The starting design was an 87-residue helical minibinder against an exosome subunit from Euryarchaeota, of which the sequence here may be a single domain.

Target sequence: MFHWLEVRAFCHATEDEEKVVAAMRTVLPEGEIRREKLGGHFGNPIVSLVARTERAADIRAVWCRLAQALGRDEILRGVAARLDEDAVFHMRLDKQRAFGGELTPAAEGDVIDVRAKVAAYPKKPEVVGRVFREFVEAL

Starting binder: GLKEELDFLYFLHNSAKNQSLGKPEGLLKALKNFLEEVGRKEGIKELKKLVKKIRKKKEEEAFEEIEEFIEKLIEKVEKEIEEEEKQ

A model of the two together, with the target as the first chain:
């Protein structure tokens, strides 16, 4: 159903990396997190953190948690706008609430960015959208 | 420039206001790095006074004091931008 799923967040110089990782673990509890130090602003670096899985069981568990927390209707709201031309679905979650164990939608800003590559053939928007919708409805 | 300084100060203000995923010490360090990078020597002196003032305060009170400090910096930078725009 999916080729991969990624959970992404920035850790700002004002933040504890352990807490940002904990927030990411609310979404994807296990696996390595890749770390890249970026330039930042005014002597304050930003760290990019990426958790990735290609394991179908892990990806399904993420979607089950999101469906339980948000509801299927929330996940499916605006699917066409959240699927890009590469069949990657994008969803943003409140980073601070995730640290507290709560999965909540966020529009923009300092978020946890969930990305999932939909496995669909042919790779057309209507096919990708249908594959994704059928998956979410069956959770 | 001054607009970039202002944008960063709004970011720090939001960090102090929203009980970020951090500690007061991290925010104070970020302020110190900022003030040193932009060369604001009077700001550094004021920051040192702030550090002494909040040393024994509860975390939430410390964040409130830092928030107020950032607000004063924002006002100063906004005034400087206004003065440049009069030129």
């Amino acid at each position: 159903m999916f080729h991969w799923l990624e959970v992404r967040a920035f850790c700002h110089a004002t933040e504890d990396e352990e807490k940002v990782v904990a927030a990411m673990r609310t979404v994807l509890p296990e696996g390595e997190i890749r770390r890249e130090k970026l330039g930042g602003h005014f002597g304050n670096p930003i760290v990019s953190l990426v958790a990735r899985t290609e394991r179908a069981a892990d990806i399904r568990a993420v979607w089950c948690r999101l469906a339980q927390a948000l509801g299927r209707d929330e996940i499916l709201r605006g699917v066409a706008a959240r699927l890009d031309e590469d069949a990657v679905f994008h969803m943003r979650l409140d980073k601070q609430r995730a640290f507290g164990g709560e999965l909540t939608p966020a529009a923009e800003g300092d978020v946890i960015d969930v990305r999932a590559k939909v496995a669909a053939y042919p790779k057309k928007p209507e096919v990708v959208g249908r594959v994704f919708r059928e998956f979410v409805e069956a959770l | 420039g001054l607009k970039e300084e202002l944008d960063f100060l709004y970011f720090l203000h939001n960090s102090a206001k929203n009980q970020s995923l951090g500690k007061p010490e991290g925010l104070l360090k970020a302020l110190k790095n900022f003030l040193e990078e932009v060369g604001r020597k009077e700001g550094i002196k004021e920051l040192k006074k702030l550090v002494k003032k909040i040393r024994k305060k509860k975390e939430e009170e410390a964040f409130e004091e830092i928030e107020e400090f950032i607000e004063k910096l924002i006002e100063k930078v906004e005034k400087e931008i206004e003065e440049e725009e009069k030129q």

Nothing was measured experimentally; all structures and effects on binding are computational predictions.

The binder sat on the target through its first two helices and the loop between them. Binder residues Glu5 and Phe8 in helix 1, with Phe34, Glu37 and Val38 in helix 2, gathered around Phe42 in a target loop. Binder Ala30 and Asn33 made hydrogen bonds to the same loop, while binder Phe11 and Leu27 rested against target His12 and Thr14, respectively. From the connecting loop, binder Leu21 reached a patch that included target Lys19 and Phe99.

Each candidate was built on the best design so far, called the template, and compared with it.

## Candidate 1: Glu5Lys

With Glu5Lys in helix 1, the binder was predicted to rank alongside the template. Lysine lay against target Phe42 as glutamate had. Both have methylene groups that can rest on an aromatic ring, which may be why reversing the charge mattered little. The substitution was not kept.

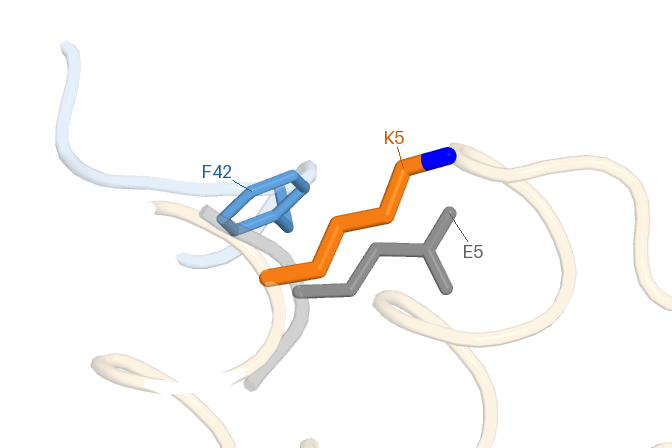
Glu5Lys beside target Phe42, with the old side chain gray, the new one orange and the target residue blue. In every panel, a dashed line is a polar contact in that particular model; the discussion ignores those that don't recur across predictions.

## Candidate 2: Glu5Ile

The Glu5Ile variant was expected to keep the affinity of the template. Isoleucine also met target Phe42, but a branched hydrophobic side chain brought no evident advantage there, and Glu5 stayed.

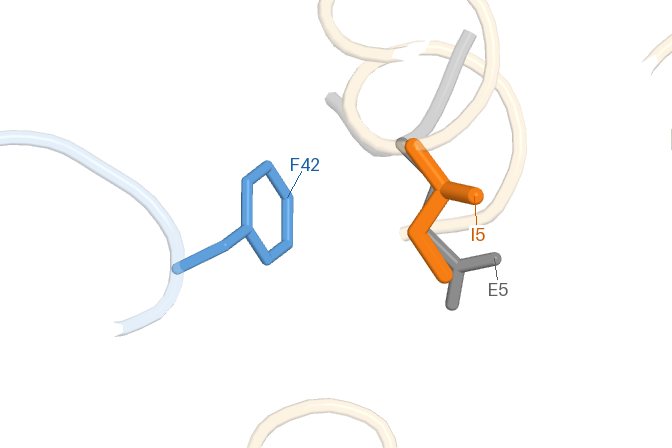
Glu5Ile next to target Phe42.

## Candidate 3: Glu37Lys

Against the target, the modelled Glu37Lys form performed on a par with the template. This helix 2 position touched target Phe42 with either charge, suggesting that the contact did not depend on electrostatics. The template was unchanged.

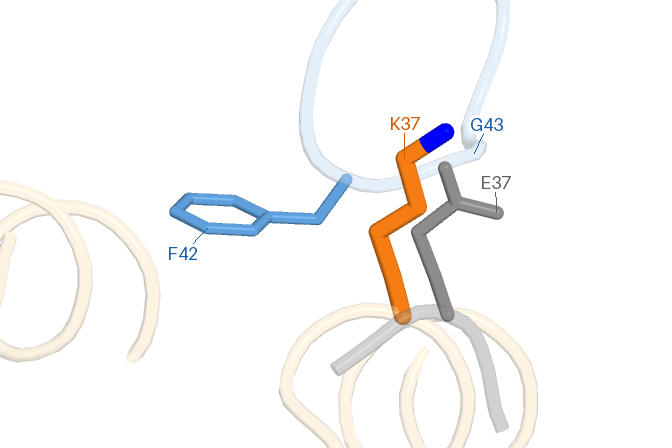
Glu37Lys with target Phe42 and Gly43.

## Candidate 4: Leu21Pro

Predicted affinity for the Leu21Pro variant went down. Leucine had reached from the binder's loop to target Glu15, Lys19, Val20, Lys95, Gln96 and Phe99. Proline preserved the backbone hydrogen bond with target Asp16 but packed only against Glu15 and Lys19. Its compact ring probably left much of the patch unfilled, and Leu21 was retained.

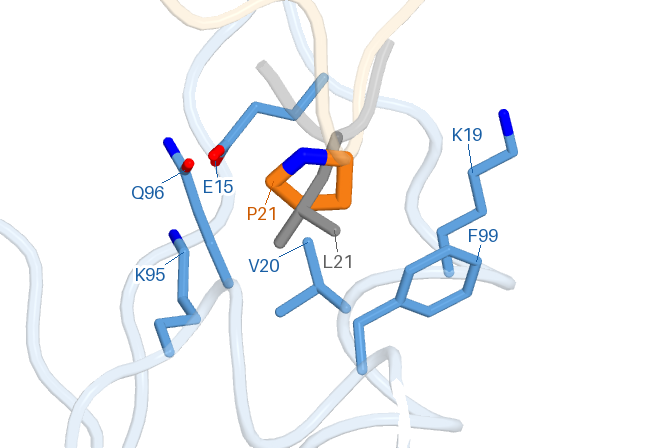
Leu21Pro among target Glu15, Lys19, Val20, Lys95, Gln96 and Phe99.

## Candidate 5: Leu12Ile and Ala30Ile

Engineering in Leu12Ile and Ala30Ile gave the target a far looser predicted partner. In the template, Leu12 in helix 1 had grazed target Thr14, and the backbone of Ala30 in helix 2 had hydrogen-bonded to target Asn44. The variant could not be placed reliably, so its contacts were unknown. A bulkier residue 30 may have crowded the interface, but neither substitution was tested alone. Both were dropped.

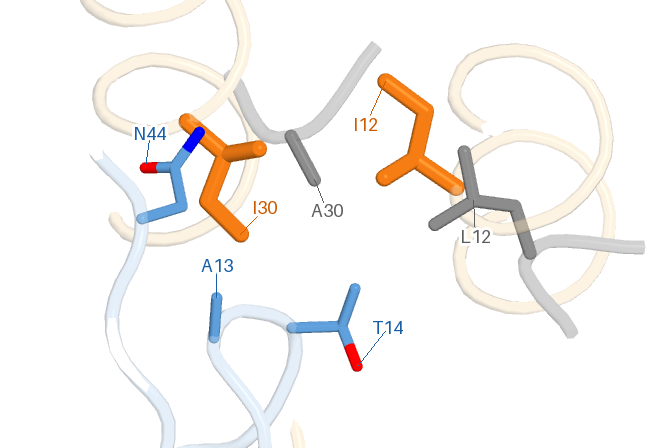
Ala30Ile and Leu12Ile with target Ala13, Thr14 and Asn44.

## Candidate 6: Gly26Asn and Phe63Tyr

With Gly26Asn and Phe63Tyr, the binder was predicted to rank above the template. Gly26 in helix 2 had only brushed target Ala13 and Thr14, whereas asparagine settled against Thr14. Position 63, in helix 4, had no lasting target contact in either form. Adding a small polar side chain beside this polar target loop was the more plausible cause, though the two effects were not separated. Both substitutions entered the template.

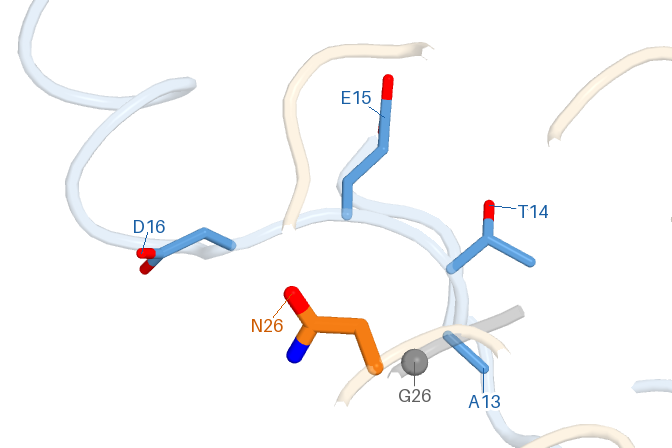
Gly26Asn beside target Ala13, Thr14, Glu15 and Asp16.

## Candidate 7: Ser20Ala

The Ser20Ala variant was expected to gain affinity for the target. Serine, in the binder's loop, had made glancing contact with target Glu15 and Gln96; with alanine, the backbone hydrogen-bonded to target Lys19. Hydrogen bonds also appeared from binder Ser15 to target Thr14 and from binder Asn26 to the backbone of target Glu15, while binder Lys23 lost its salt bridge with target Asp16. Since a methyl group cannot form such bonds, the benefit probably came from the loop seating differently. This became the template.

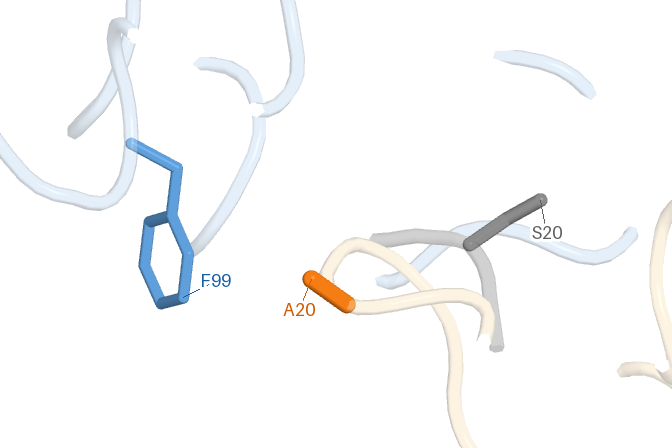
Ser20Ala near target Phe99, with the old binder laid onto the new pose.

## Candidate 8: Asn33Ser and Phe34Asp

The form carrying Asn33Ser and Phe34Asp, both in helix 2, was computed to perform worse than the template. Asn33 had hydrogen-bonded to target Asn44 and the backbone of Gly43, which the shorter serine hardly reached. Asp34 still met target Phe42, but put a charge where an aromatic ring had been, and binder Glu5 lost contact with Phe42. Either the missing bonds or the poorer hydrophobic match could have been responsible. Neither substitution was kept.

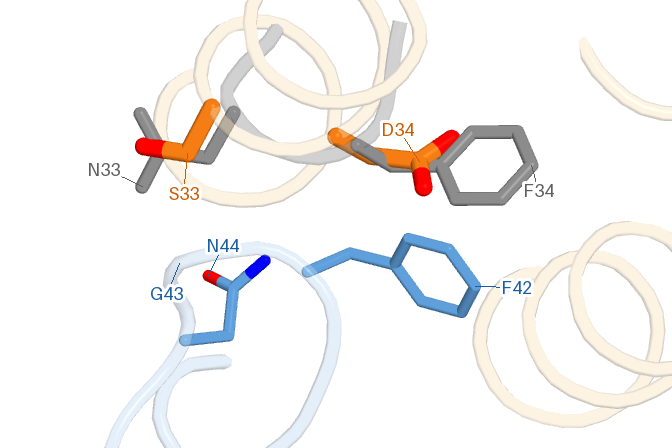
Asn33Ser and Phe34Asp with target Phe42, Gly43 and Asn44.

## Candidate 9: Glu5Phe and Glu37Asp

Predicted affinity for the variant with Glu5Phe and Glu37Asp stayed about the same. Both positions remained against target Phe42. An added ring at one and a shorter acid at the other made no net difference, consistent with both being tolerant sites. The template stood.

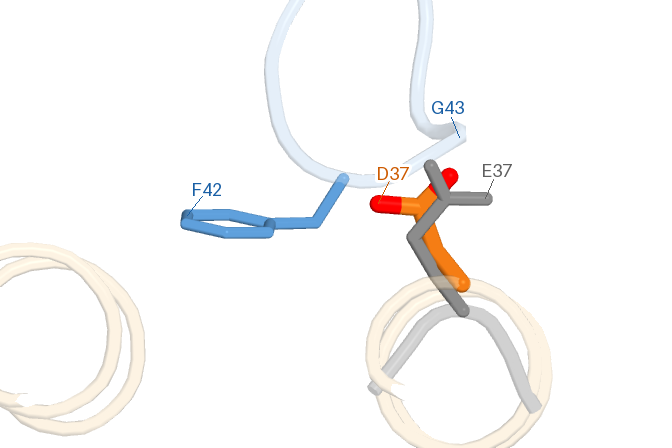
Glu37Asp beside target Phe42 and Gly43.

## Candidate 10: Val38Thr

With Val38Thr engineered into helix 2, the target was expected to find the binder an essentially unchanged partner. Threonine, similar to valine in shape, maintained the contact with target Phe42, and binder Glu37 came to touch target Gly43. The hydroxyl seemed tolerated, but the substitution was not carried forward.

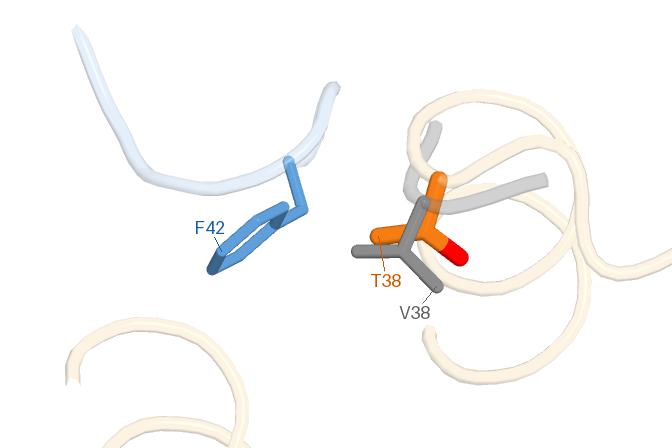
Val38Thr next to target Phe42.

## Candidate 11: Glu4Ala and Phe34Leu

With Glu4Ala and Phe34Leu, the binder ranked level with the template in the predictions. Position 4, in helix 1, only skimmed target Phe42 before and after, while Leu34 took over the packing against that ring. Binder Asn33 gained packing with target Asn44, but binder Glu5 and Leu27 parted from target Phe42 and Thr14, respectively. An aliphatic side chain apparently sufficed at position 34. Neither substitution was adopted.

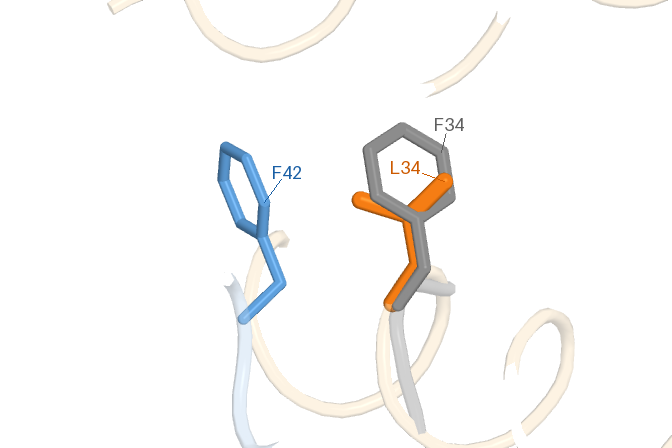
Phe34Leu beside target Phe42.

## Candidate 12: Leu27Pro and Glu37Gly

The variant with Leu27Pro and Glu37Gly was predicted to lose affinity. Pro27 still touched target Thr14, but Gly37 gave up the contact with target Phe42. A salt bridge from binder Lys23 to target Asp16 and packing of binder Asn26 against target Glu15 did not compensate. Proline and glycine both tend to destabilize helices, so a weakened helix 2 may have contributed. The pair was discarded.

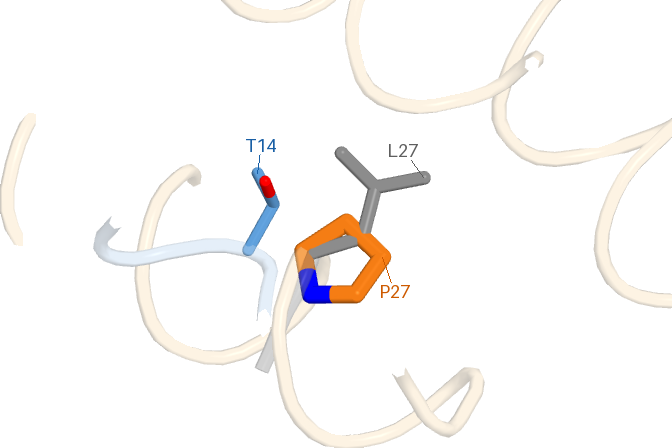
Leu27Pro next to target Thr14.

## Candidate 13: Glu4Asn and Gln19Pro

Against the target, the modelled form with Glu4Asn and Gln19Pro performed better than the template. Asn4, like the glutamate, made only marginal contact with target Phe42, and loop position 19 had no persistent target contact either way. The contacts did not explain the gain. Proline might have stiffened the loop carrying binder Leu21, but its effect was not isolated. Both substitutions joined the template.

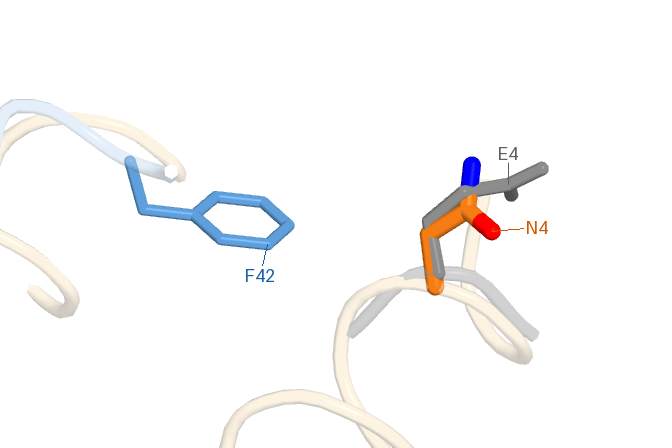
Glu4Asn near target Phe42.

## Candidate 14: Glu5Tyr

Predicted affinity for the Glu5Tyr variant was essentially unchanged. Tyrosine leaned on target Phe42, as glutamate, lysine, isoleucine and phenylalanine had. This contact appeared largely indifferent to side-chain chemistry, and Glu5 remained in the template.

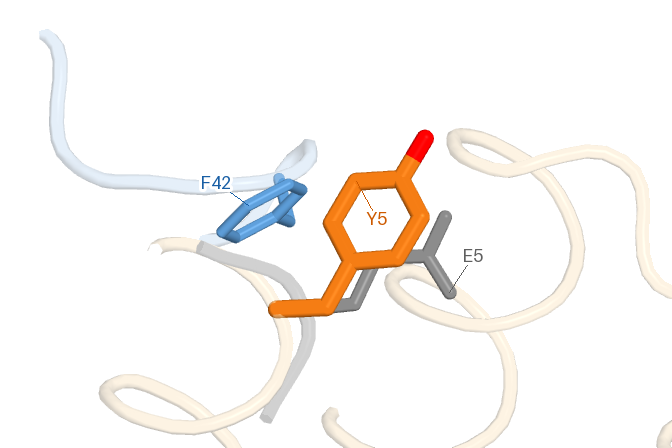
Glu5Tyr beside target Phe42.

## Candidate 15: Ala30Leu and Phe34Ile

Once Ala30Leu and Phe34Ile were introduced, the binder was predicted to be a much looser partner. Leu30 pressed against target Ala13, Thr14 and Asn44 but lacked alanine's backbone hydrogen bond to Asn44, and Ile34 no longer held target Phe42. Binder Phe11 shifted from target His12 to Thr14, binder Glu5 and Leu27 lost their packing, and binder Glu59 gained a salt bridge with target Lys19.

The rearrangement suggested that a large residue 30 wedged the surfaces out of register. That would also fit Ala30Ile, although each came with a second substitution. The template was retained.

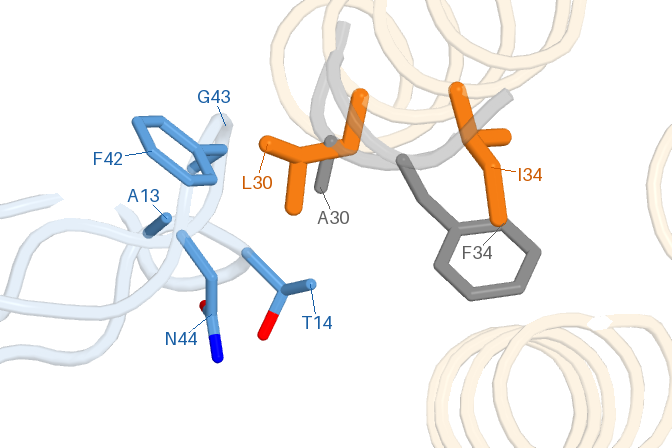
Ala30Leu and Phe34Ile with target Ala13, Thr14, Phe42, Gly43 and Asn44.

## Candidate 16: Leu21Val and Asn33Tyr

With Leu21Val and Asn33Tyr, the binder was expected to rank below the template. Valine kept most of leucine's contacts, exchanged target Lys95 for Val20, and added a backbone hydrogen bond to target Gln96. The backbone bond of binder Ala20 moved from target Lys19 to Gln96, and binder Glu59 paired with Lys19. Tyr33 lay against target Gly43 and Asn44 without asparagine's hydrogen bonds. Losing those bonds, as with Asn33Ser, was a plausible cost, though valine's shorter reach may also have mattered. Neither substitution was kept.

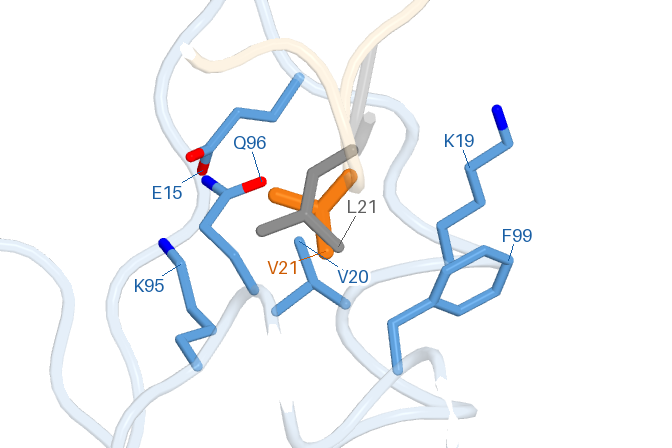
Leu21Val among target Glu15, Lys19, Val20, Lys95, Gln96 and Phe99.

## Candidate 17: Phe11Met and Leu21Glu

The variant with Phe11Met and Leu21Glu was predicted to lose a great deal of affinity. In helix 1, methionine failed to maintain phenylalanine's contact with target His12. Glu21 retained the backbone bond with target Asp16, but packed only against Glu15 and Phe99 and brought its negative charge close to that of Glu15. Binder Gly22 and Lys23 lost their respective contacts with target Lys19 and Asp16, although binder Phe34 gained a backbone bond with target Phe42. Repulsion and lost packing probably both contributed, and the pair was rejected.

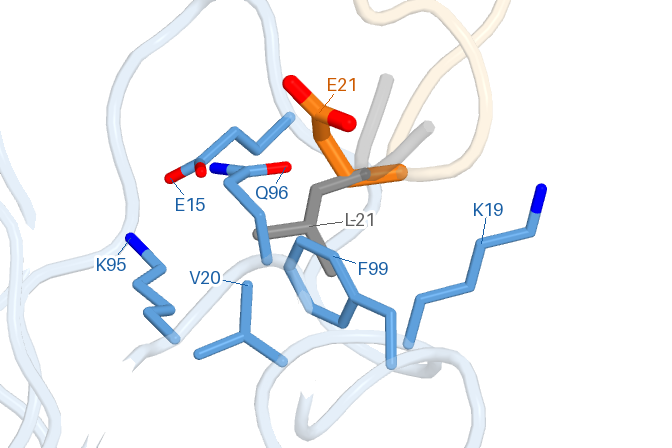
Leu21Glu among target Glu15, Lys19, Val20, Lys95, Gln96 and Phe99.

## The final design

The best design was candidate 13, which carried Glu4Asn, Gln19Pro, Ser20Ala, Gly26Asn and Phe63Tyr. It was predicted to bind far better than the starting design, and its interface was modelled with confidence.

Final binder: GLKNELDFLYFLHNSAKNPALGKPENLLKALKNFLEEVGRKEGIKELKKLVKKIRKKKEEEAYEEIEEFIEKLIEKVEKEIEEEEKQ

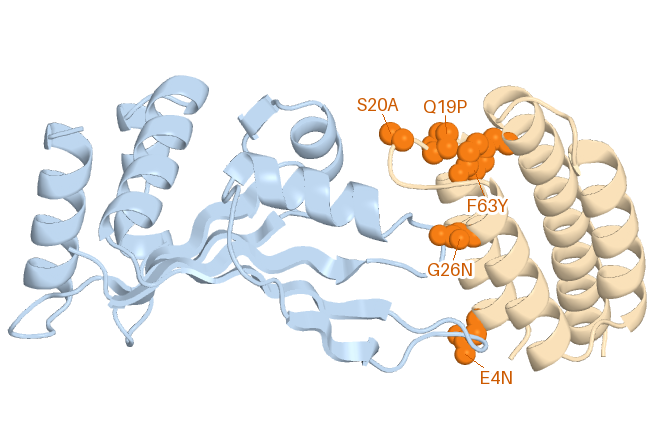
The final complex, with the target pale blue, the binder pale orange and side chains that differ from the start as orange spheres.

## What this target wants from a binder

In the binder's loop, the predictions favored leucine at position 21, reaching the patch around target Lys19 and Phe99, and alanine over serine at 20. Along target residues 12 to 15, the best design used aromatic Phe11, hydrophobic Leu27, and hydrogen bonds from Ser15 and Asn26. Asn26 and Pro19 were each favored only as part of a pair.

At target residues 41 to 44, the favored designs had a small Ala30, a hydrogen-bonding Asn33 and hydrophobic cover for target Phe42. That cover came from Phe8, which was never varied, and Phe34, where leucine appeared acceptable. Positions 5, 37 and 38 tolerated substitutions without predicted gain.

The predictions argued against proline at position 21. On the less direct evidence of paired substitutions, they also disfavored an acid at 21 or 34, bulk at 30, loss of the Phe11 ring or the Asn33 hydrogen bonds, and new proline or glycine residues in helix 2.